Mutating a minibinder against GarA

The target is the bacterial glycogen accumulation regulator GarA.

Target sequence: MAKLKFNTDYMGPEYLLQKRDTFIGRAPDNDITIPDYRIFSTLPLSTQNAKYRTLRHVSRRHAVIQQIGEEYFIIDIGNDGQGSTRGTFVNDERISPGVKHPLKNGDRIRFGDVECLFVEE

Starting binder sequence: MKKFKKRLEELSRFFPKNEDFQRFVEALRKGDLKEAAEIFRRVIEKFEDEIDREEDGESSQIAEQLVRLNVIEYFLLEKFKEKKRKKQ

A model of the two together, with the target as the first chain:
């Protein structure tokens, strides 16, 4: 069982990766939205405005995490498949757009300026 | 419903009072939440194009509203899903 763990006031603490393809981005119809709008919308408006600089760097269609067998991969897709504007990073290294990048337990993933932890148990 | 109206009122000043705004209002009046969300999504995509062209360190009033626009889009989709579930 794999999951993404966040430690911010605009995301939940854990998101299970239960689909073959998990789409991640700022658009509300992603599987994991950044921010999590159910949580984010409850924050004071001043707090919401303060997060704009961080959240604007998450593309509407930022990345997809694919499960292939028991392995997980992340792909930086961007809005048109050409990659996100501000990048996807694994352990502080920017991954190449469109290329499957393997994930292992404990990897840190950053979507623009928003970081999470990939956990397998 | 009150939070949705308040958010819409706060953002109405950024909508030009033109064809898209009129179509959005009419879709809401008819309860056509799918069309309302589609119109709003097109508006958001235009703002996002402007934001993608901004350099680091720049800030515009429109870009500061981006996250609020995404919240509105989310609520429209949630209301559409609620209506769809009640029709089963």
């Amino acid at each position: 069982m794999a999951k993404l763990k966040f430690n911010t006031d605009y995301m939940g603490p854990e998101y299970l990766l239960q689909k073959r393809d998990t789409f991640i981005g700022r658009a509300p119809d992603n599987d994991i939205t950044i921010p999590d709008y159910r949580i984010f919308s409850t924050l004071p408006l001043s707090t919401q405005n303060a997060k704009y600089r961080t959240l604007r760097h998450v593309s509407r269609r930022h990345a997809v995490i694919q499960q292939i067998g028991e392995e997980y991969f992340i792909i930086d897709i961007g809005n048109d498949g050409q990659g996100s504007t501000r990048g996807t990073f694994v352990n502080d290294e920017r991954i190449s757009p469109g290329v499957k990048h393997p994930l292992k337990n404990g990897d840190r993933i950053r979507f623009g300026d928003v970081e999470c932890l990939f956990v397998e148990e | 419903m009150k939070k949705f109206k308040k958010r819409l009122e706060e953002l109405s000043r950024f909508f030009p009072k033109n064809e898209d705004f009129q179509r959005f209002v009419e879709a809401l009046r008819k309860g056509d939440l799918k069309e309302a969300a589609e119109i709003f999504r097109r508006v958001i995509e235009k703002f996002e194009d402007e934001i993608d062209r901004e350099e680091d360190g720049e800030s515009s009033q429109i870009a500061e509203q981006l996250v609020r626009l995404n919240v509105i889009e989310y609520f429209l989709l949630e209301k559409f899903k609620e209506k769809k579930r009640k029709k089963q």

All structures and binding effects here are inferred by computation, not observed in experiments.

Step 1. The binder first receives I44S/D52E/Y74R. The starting design has no reliable placement on GarA, so the old residues have no assignable partners. Predicted affinity decreases, and we keep the starting design. The variant cannot be placed either, leaving the loss unexplained.

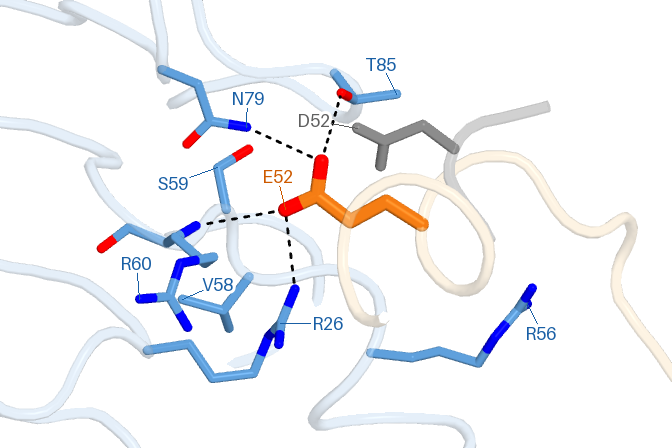
D52E near GarA Arg56 and Arg60, with the old side chain gray, the new one orange and target residues blue. Here and below, any dashes link polar atoms that lie close in one sampled model; the description keeps to bonds found in a majority of the models.

Step 2. Next comes I51L/V67A/E73D, in helices 3 and 4, again with no old contacts to go on. Predicted affinity increases, making this the best design so far. A defined interface emerges: Leu51 rests against GarA Arg56 and forms a backbone hydrogen bond with it, Ala67 meets GarA Phe40 and Tyr52, and Asp73 touches GarA Pro28. The small alanine may let helix 4 approach the aromatic rings, though no mutation is tested alone.

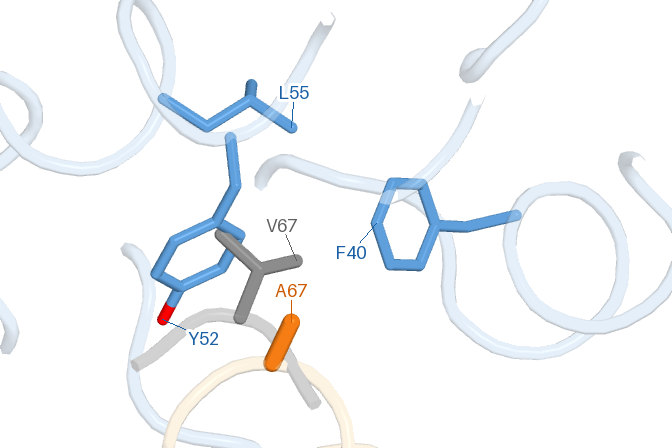
V67A beside GarA Phe40, Tyr52 and Leu55.

Step 3. E48F/E54R/G57S/R68F replaces Glu48, salt-bridged to GarA Arg26 and Arg60, and Glu54, paired with GarA Arg56. Gly57 grazes that same Arg56, while Arg68 touches GarA Leu45 and hydrogen-bonds to its Asn49. The set is predicted to destabilize the complex greatly and is dropped. The binder's placement becomes uncertain, plausibly because two acids facing arginines are gone, one replaced by a repelling charge.

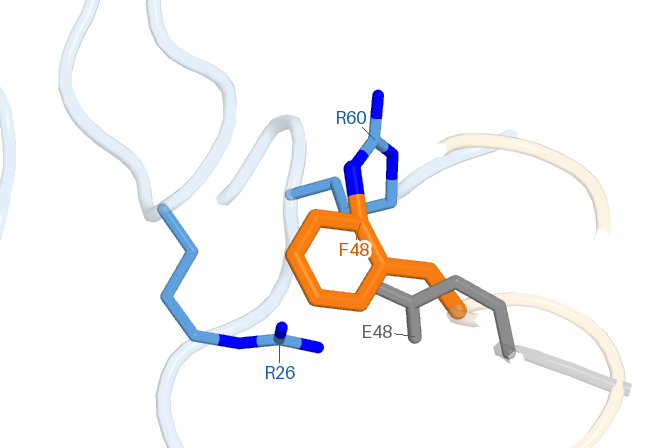
E48F near GarA Arg26 and Arg60.

Step 4. E64Q/A67L/N70V/D73W runs along helix 4. Glu64 touches GarA Asn49, Ala67 its two aromatic rings and Asp73 its Pro28, while Asn70 hydrogen-bonds to GarA Tyr52 and Arg60. Predicted affinity decreases, so the step 2 design stays. No dependable interface is modelled. Valine's side chain cannot make those hydrogen bonds, and leucine may crowd position 67.

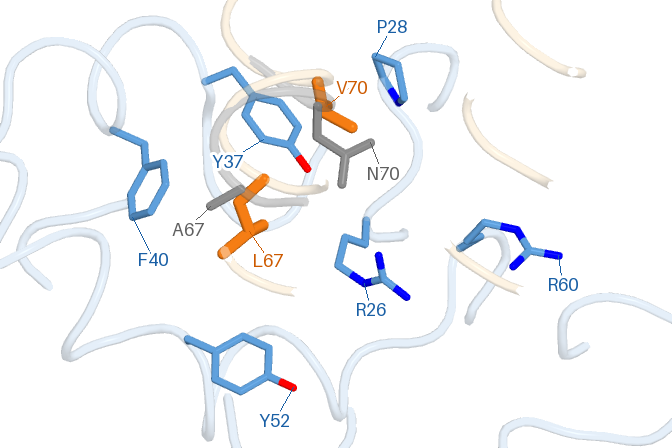
N70V/A67L among GarA Tyr37, Phe40, Tyr52 and Arg60.

Step 5. In L51I/E64K/A67S/Y74D, the first three positions contact GarA Arg56, Asn49 and the Phe40–Tyr52 pair, respectively. Tyr74 lies against GarA Pro28, Tyr37 and Arg38, hydrogen-bonding to the last. Predicted affinity decreases sharply, and the set is discarded. The binder has no settled position; losing the broad tyrosine ring is one possible cause.

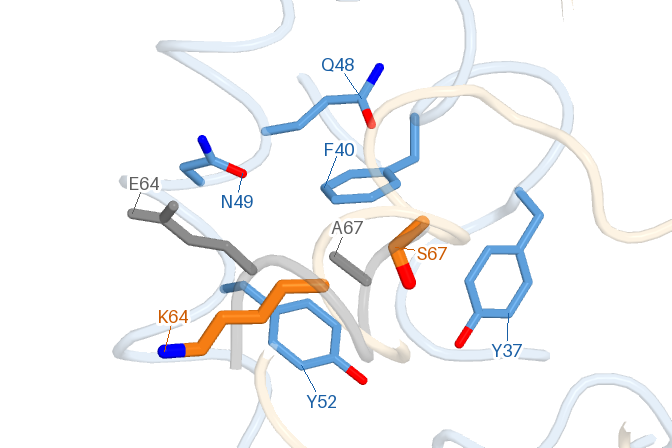
A67S/E64K overlaid on the earlier design's pose, near GarA Phe40, Asn49 and Tyr52.

Step 6. Now consider I44Y/D52E/N70D/V71L. Ile44 only brushes GarA Arg60, and Asp52 has no lasting partner. Asn70 hydrogen-bonds to GarA Tyr52 and Arg60, and Val71 sits against GarA Phe40 and Ser41. These mutations are predicted to stabilize the complex greatly, and all four carry forward. Asp70 keeps the Tyr52 bond and forms salt bridges with GarA Arg26 and Arg60, which binder Glu48 gives up. Tyr44 hydrogen-bonds to that Arg60, Leu71 keeps valine's partners, and Glu52 stays free. Pairing an acid with two arginines probably helps, although its share cannot be separated from the others.

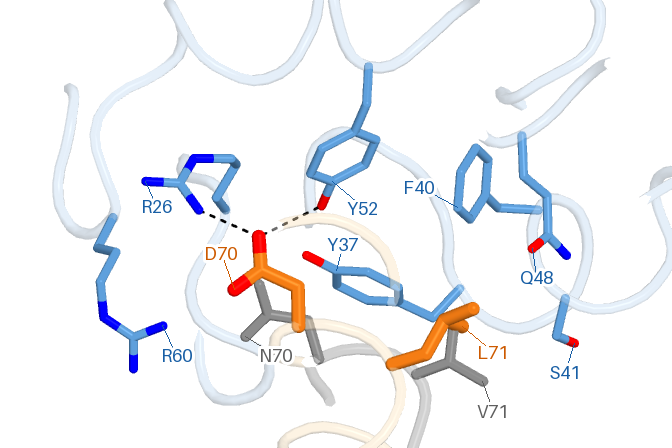
N70D/V71L among GarA Arg26, Phe40, Ser41, Tyr52 and Arg60.

Step 7. E58Q/L66D/L77R alters Glu58, salt-bridged to GarA Arg86, and two leucines. Leu66 lies on GarA Arg26, Tyr52 and Arg56, and Leu77 on GarA Pro28 and Asp29. A large decrease in predicted affinity leaves the step 6 design in place. No clear binding arrangement remains. Both new charges look complementary to their neighbours, but burying them may cost more than they return.

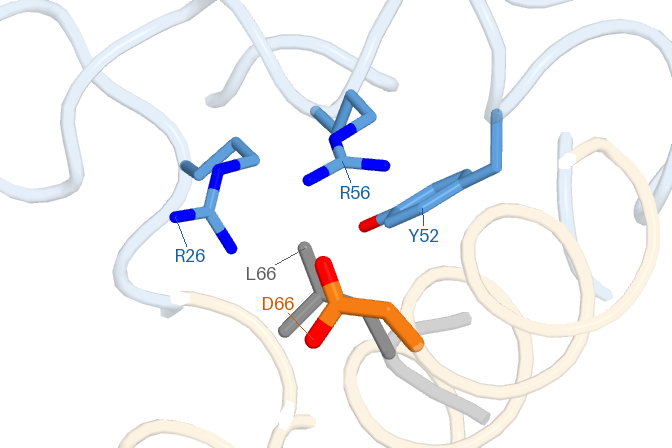
L66D overlaid on the earlier design's pose, near GarA Arg26, Tyr52 and Arg56.

Step 8. We turn to G57E/D73Y/Y74L/L77M. Gly57 makes a backbone hydrogen bond to GarA Arg56. The other three surround GarA Pro28, with Asp73 also salt-bridged to GarA Arg60. Predicted affinity decreases steeply, and nothing is kept. The variant cannot be reliably positioned, perhaps because it loses a charge pair and the packing of Tyr74 together.

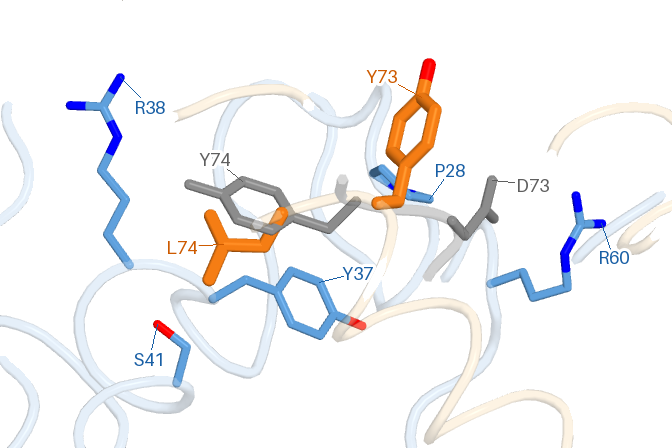
Y74L/D73Y near GarA Pro28, Tyr37 and Arg60.

Step 9. With S60P/A67Q/D73F/L77E, the old Ser60 skims GarA Arg53, Ala67 meets its Tyr52, Asp73 pairs with its Arg60, and Leu77 covers its Pro28 and Asp29. The combination is predicted to destabilize the complex strongly and is set aside. New contacts are uncertain, but glutamine may be too large at 67, and Glu77 could repel GarA Asp29.

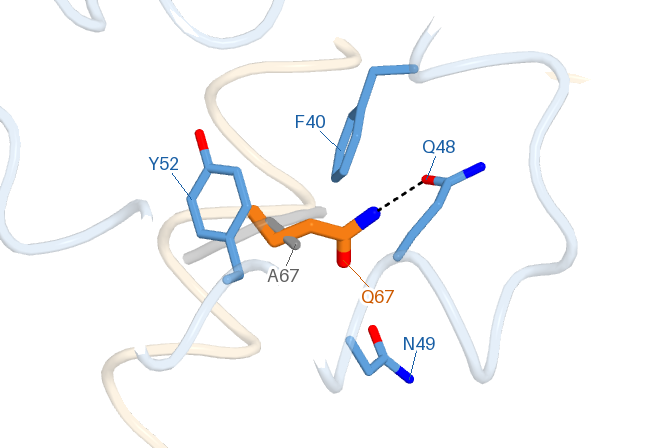
A67Q beside GarA Phe40, Gln48, Asn49 and Tyr52.

Step 10. A63M/D70L/L71I changes Ala63, against GarA Tyr52 and Arg53; Asp70, bridging GarA Arg26 and Arg60; and Leu71, on GarA Phe40 and Ser41. Predicted affinity decreases greatly, so the best design so far stands. The interface is no longer well defined, and a likely contributor is that leucine offers the two arginines neither charge nor hydrogen bonds.

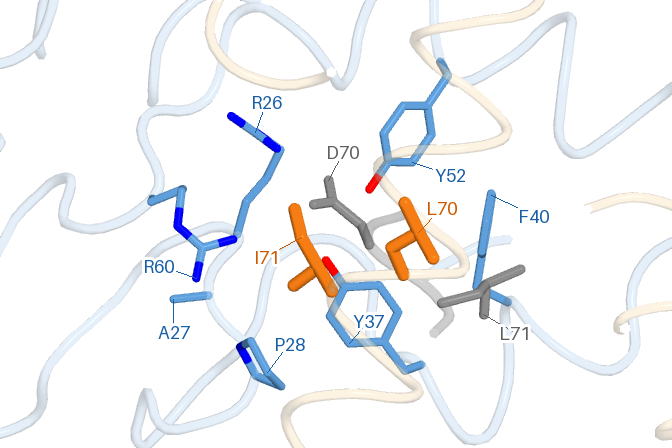
D70L/L71I overlaid on the earlier design's pose, near GarA Arg26, Phe40, Tyr52 and Arg60.

Step 11. G57D/A63F/D73W revisits the glycine bonded to GarA Arg56, the alanine on its Tyr52 and Arg53, and the aspartate paired with its Arg60. The complex is predicted to be much less stable, and the set is dropped. Asp57 keeps the backbone bond, Phe63 reaches GarA Arg26, Tyr52, Leu55 and Arg56, and Trp73 covers GarA Ala27 to Asp29. However, the binder shifts, and GarA Arg60 loses its bonds to binder positions 44 and 73. Salt bridges regained by binder Glu48 and Glu54 apparently do not compensate.

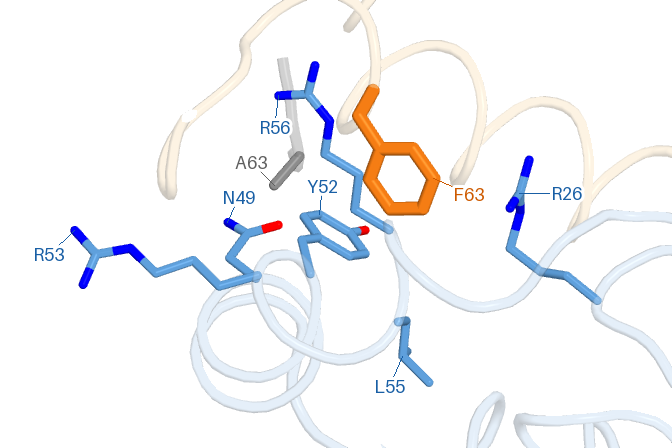
A63F among GarA Arg26, Tyr52, Leu55 and Arg56.

Step 12. In E48F/A67V/D73Q, Glu48 starts at the edge of GarA Arg60, Asp73 is salt-bridged to it, and Ala67 rests on GarA Tyr52. Predicted affinity decreases markedly, and we stay with the step 6 design. Phe48 finds no regular partner, and Gln73 trades the salt bridge for a hydrogen bond. Val67 touches GarA Arg26, Tyr52, Leu55 and Arg56 as the binder moves, so its wider contacts may reflect a displaced helix.

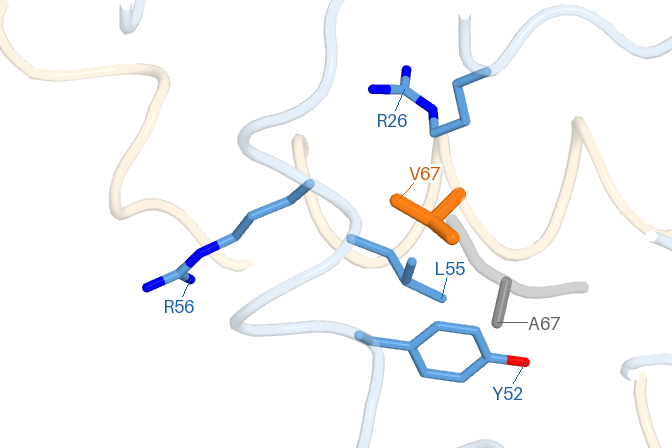
A67V beside GarA Arg26, Tyr52, Leu55 and Arg56.

Step 13. D56E/F75Y/L77H changes Asp56 and Phe75, neither in lasting contact with GarA, and Leu77, on GarA Pro28 and Asp29. Predicted affinity increases, and this becomes the best design so far. His77 keeps leucine's partners, Glu56 grazes GarA His57 and Arg86, and Tyr75 brushes GarA Ser41. Binder Leu51 regains packing on GarA Arg56, while binder Gly57 and Ala63 lose contacts. A more polar rim may suit this surface, but the contacts do not clearly explain the gain.

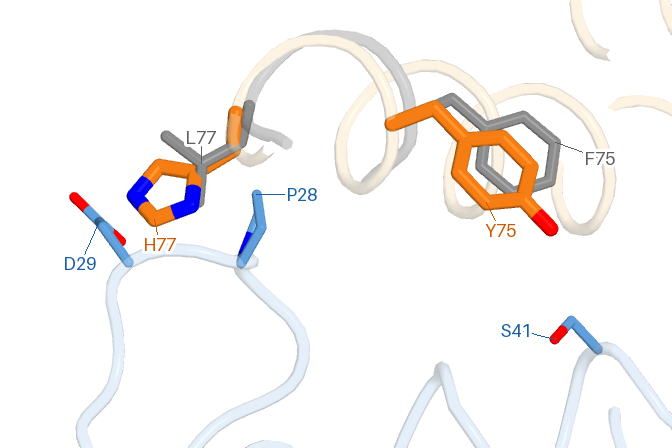
L77H/F75Y near GarA Pro28, Asp29 and Ser41.

Step 14. E56K/L66Y/D70Y replaces Glu56, near GarA His57 and Arg86; Leu66, on GarA Tyr52; and Asp70, between GarA Arg26 and Arg60. It is predicted to destabilize the complex severely and is not retained. The binder lacks a trustworthy placement, plausibly because a bulky neutral ring replaces the acid serving both arginines.

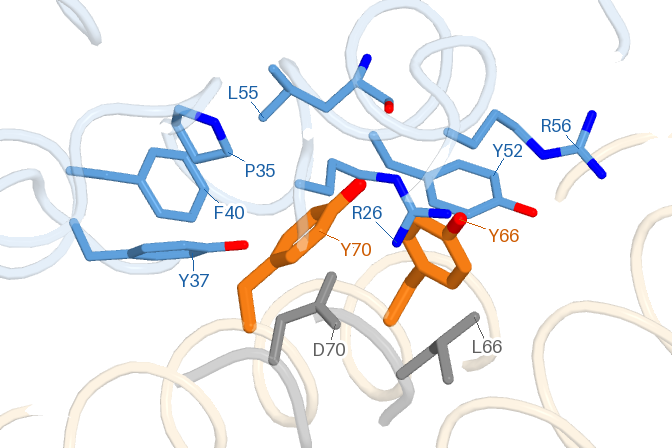
D70Y/L66Y among GarA Arg26, Tyr37, Tyr52 and Arg56.

Step 15. Take Y44I/L66M/R68Q/K83R. Tyr44 now hydrogen-bonds to GarA Arg26 and Arg60, and Arg68 to GarA Gln48 and Asn49. Leu66 touches GarA Tyr52, and Lys83 has no regular partner. Predicted affinity decreases, so the step 13 design remains. Met66 and Gln68 preserve their predecessors' contacts, and Arg83 stays free. Ile44 still touches GarA Arg60 but has no hydroxyl, making the lost hydrogen bonds the likeliest cause despite new contacts elsewhere.

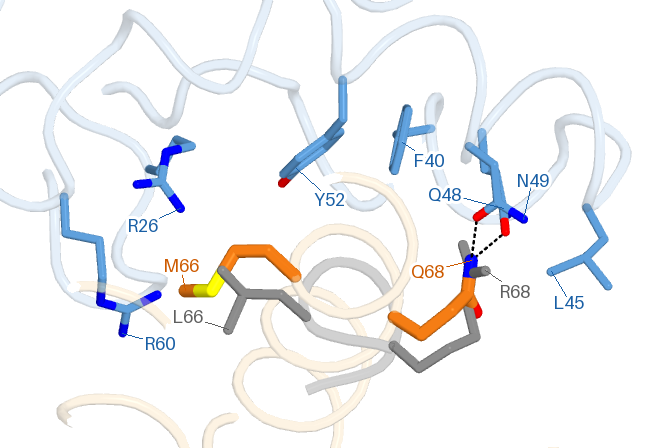
R68Q/L66M near GarA Leu45, Gln48, Asn49 and Tyr52.

Step 16. Y44W/D70H/Y75N changes two partners of GarA Arg26 and Arg60, Tyr44 and Asp70, along with Tyr75 beside GarA Ser41. Predicted affinity decreases sharply, and the set is discarded. No firm interface emerges. Tryptophan lacks the hydroxyl and histidine the negative charge, probably leaving the arginines poorly matched.

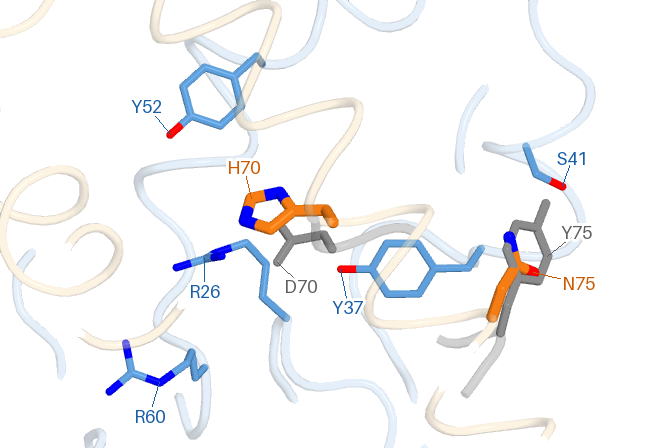
D70H/Y75N near GarA Arg26, Ser41, Tyr52 and Arg60.

Step 17. E64L/L66Y/Y74R replaces Glu64, on GarA Asn49; Leu66, on GarA Tyr52; and Tyr74, on GarA Pro28 and Tyr37. The mutations are predicted to destabilize the complex greatly and are dropped. Leu64 keeps its contact and Tyr66 adds GarA Arg26 and Arg56, but Arg74 holds only GarA Tyr37. The binder shifts, breaking hydrogen bonds from Tyr44 to GarA Arg60 and from Arg68 to GarA Gln48. Extra bulk at 66 or the missing ring at 74 could be responsible.

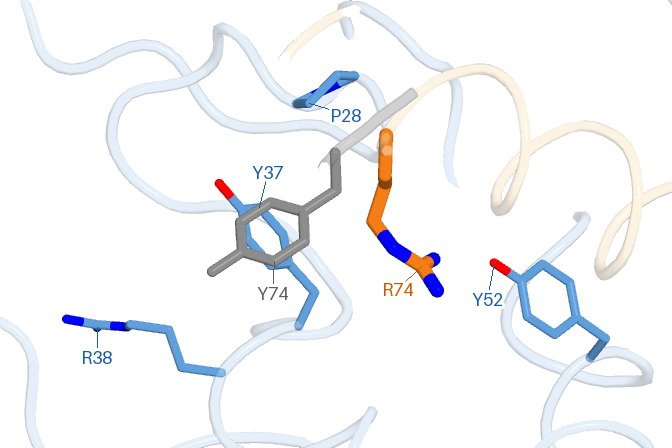
Y74R beside GarA Pro28, Tyr37 and Arg38.

The best design overall comes from step 13 and carries I44Y/I51L/D52E/D56E/V67A/N70D/V71L/E73D/F75Y/L77H. Its predicted affinity is far above that of the start, and its interface is modelled with confidence.

Final binder sequence: MKKFKKRLEELSRFFPKNEDFQRFVEALRKGDLKEAAEIFRRVYEKFEDELEREEEGESSQIAEQLARLDLIDYYLHEKFKEKKRKKQ

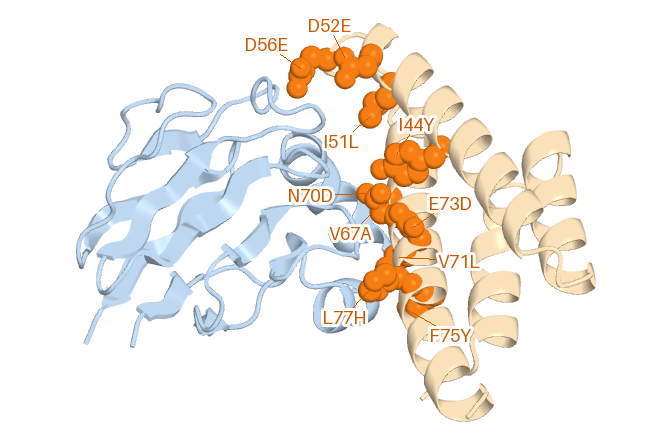
The final complex, with GarA pale blue, the binder pale orange and side chains that differ from the start as orange spheres.

So what does GarA want from a binder? The predictions favor acids and a hydroxyl around its Arg26 and Arg60. Binder Asp70 bridges both, Glu48 and Asp73 pair with one each, and Tyr44 adds hydrogen bonds. Along helix 4, they favor a small Ala67 and a nonpolar Leu66 against GarA Tyr52, Leu71 on GarA Phe40, and the Tyr74 ring over GarA Pro28 and Tyr37. At the edges, Arg68 hydrogen-bonds to GarA Gln48 and Asn49, His77 meets GarA Pro28 and Asp29, and Leu51 rests on GarA Arg56.

The predictions disfavor removing the acid at binder position 70 or 73, enlarging 63 or 67, placing a charge or ring at 66, and replacing Tyr44 or Tyr74. Because the mutations come in groups, each preference is an inference. Together they suggest that extra packing is a poor trade when it moves the helix and disturbs the bonds to GarA's arginines.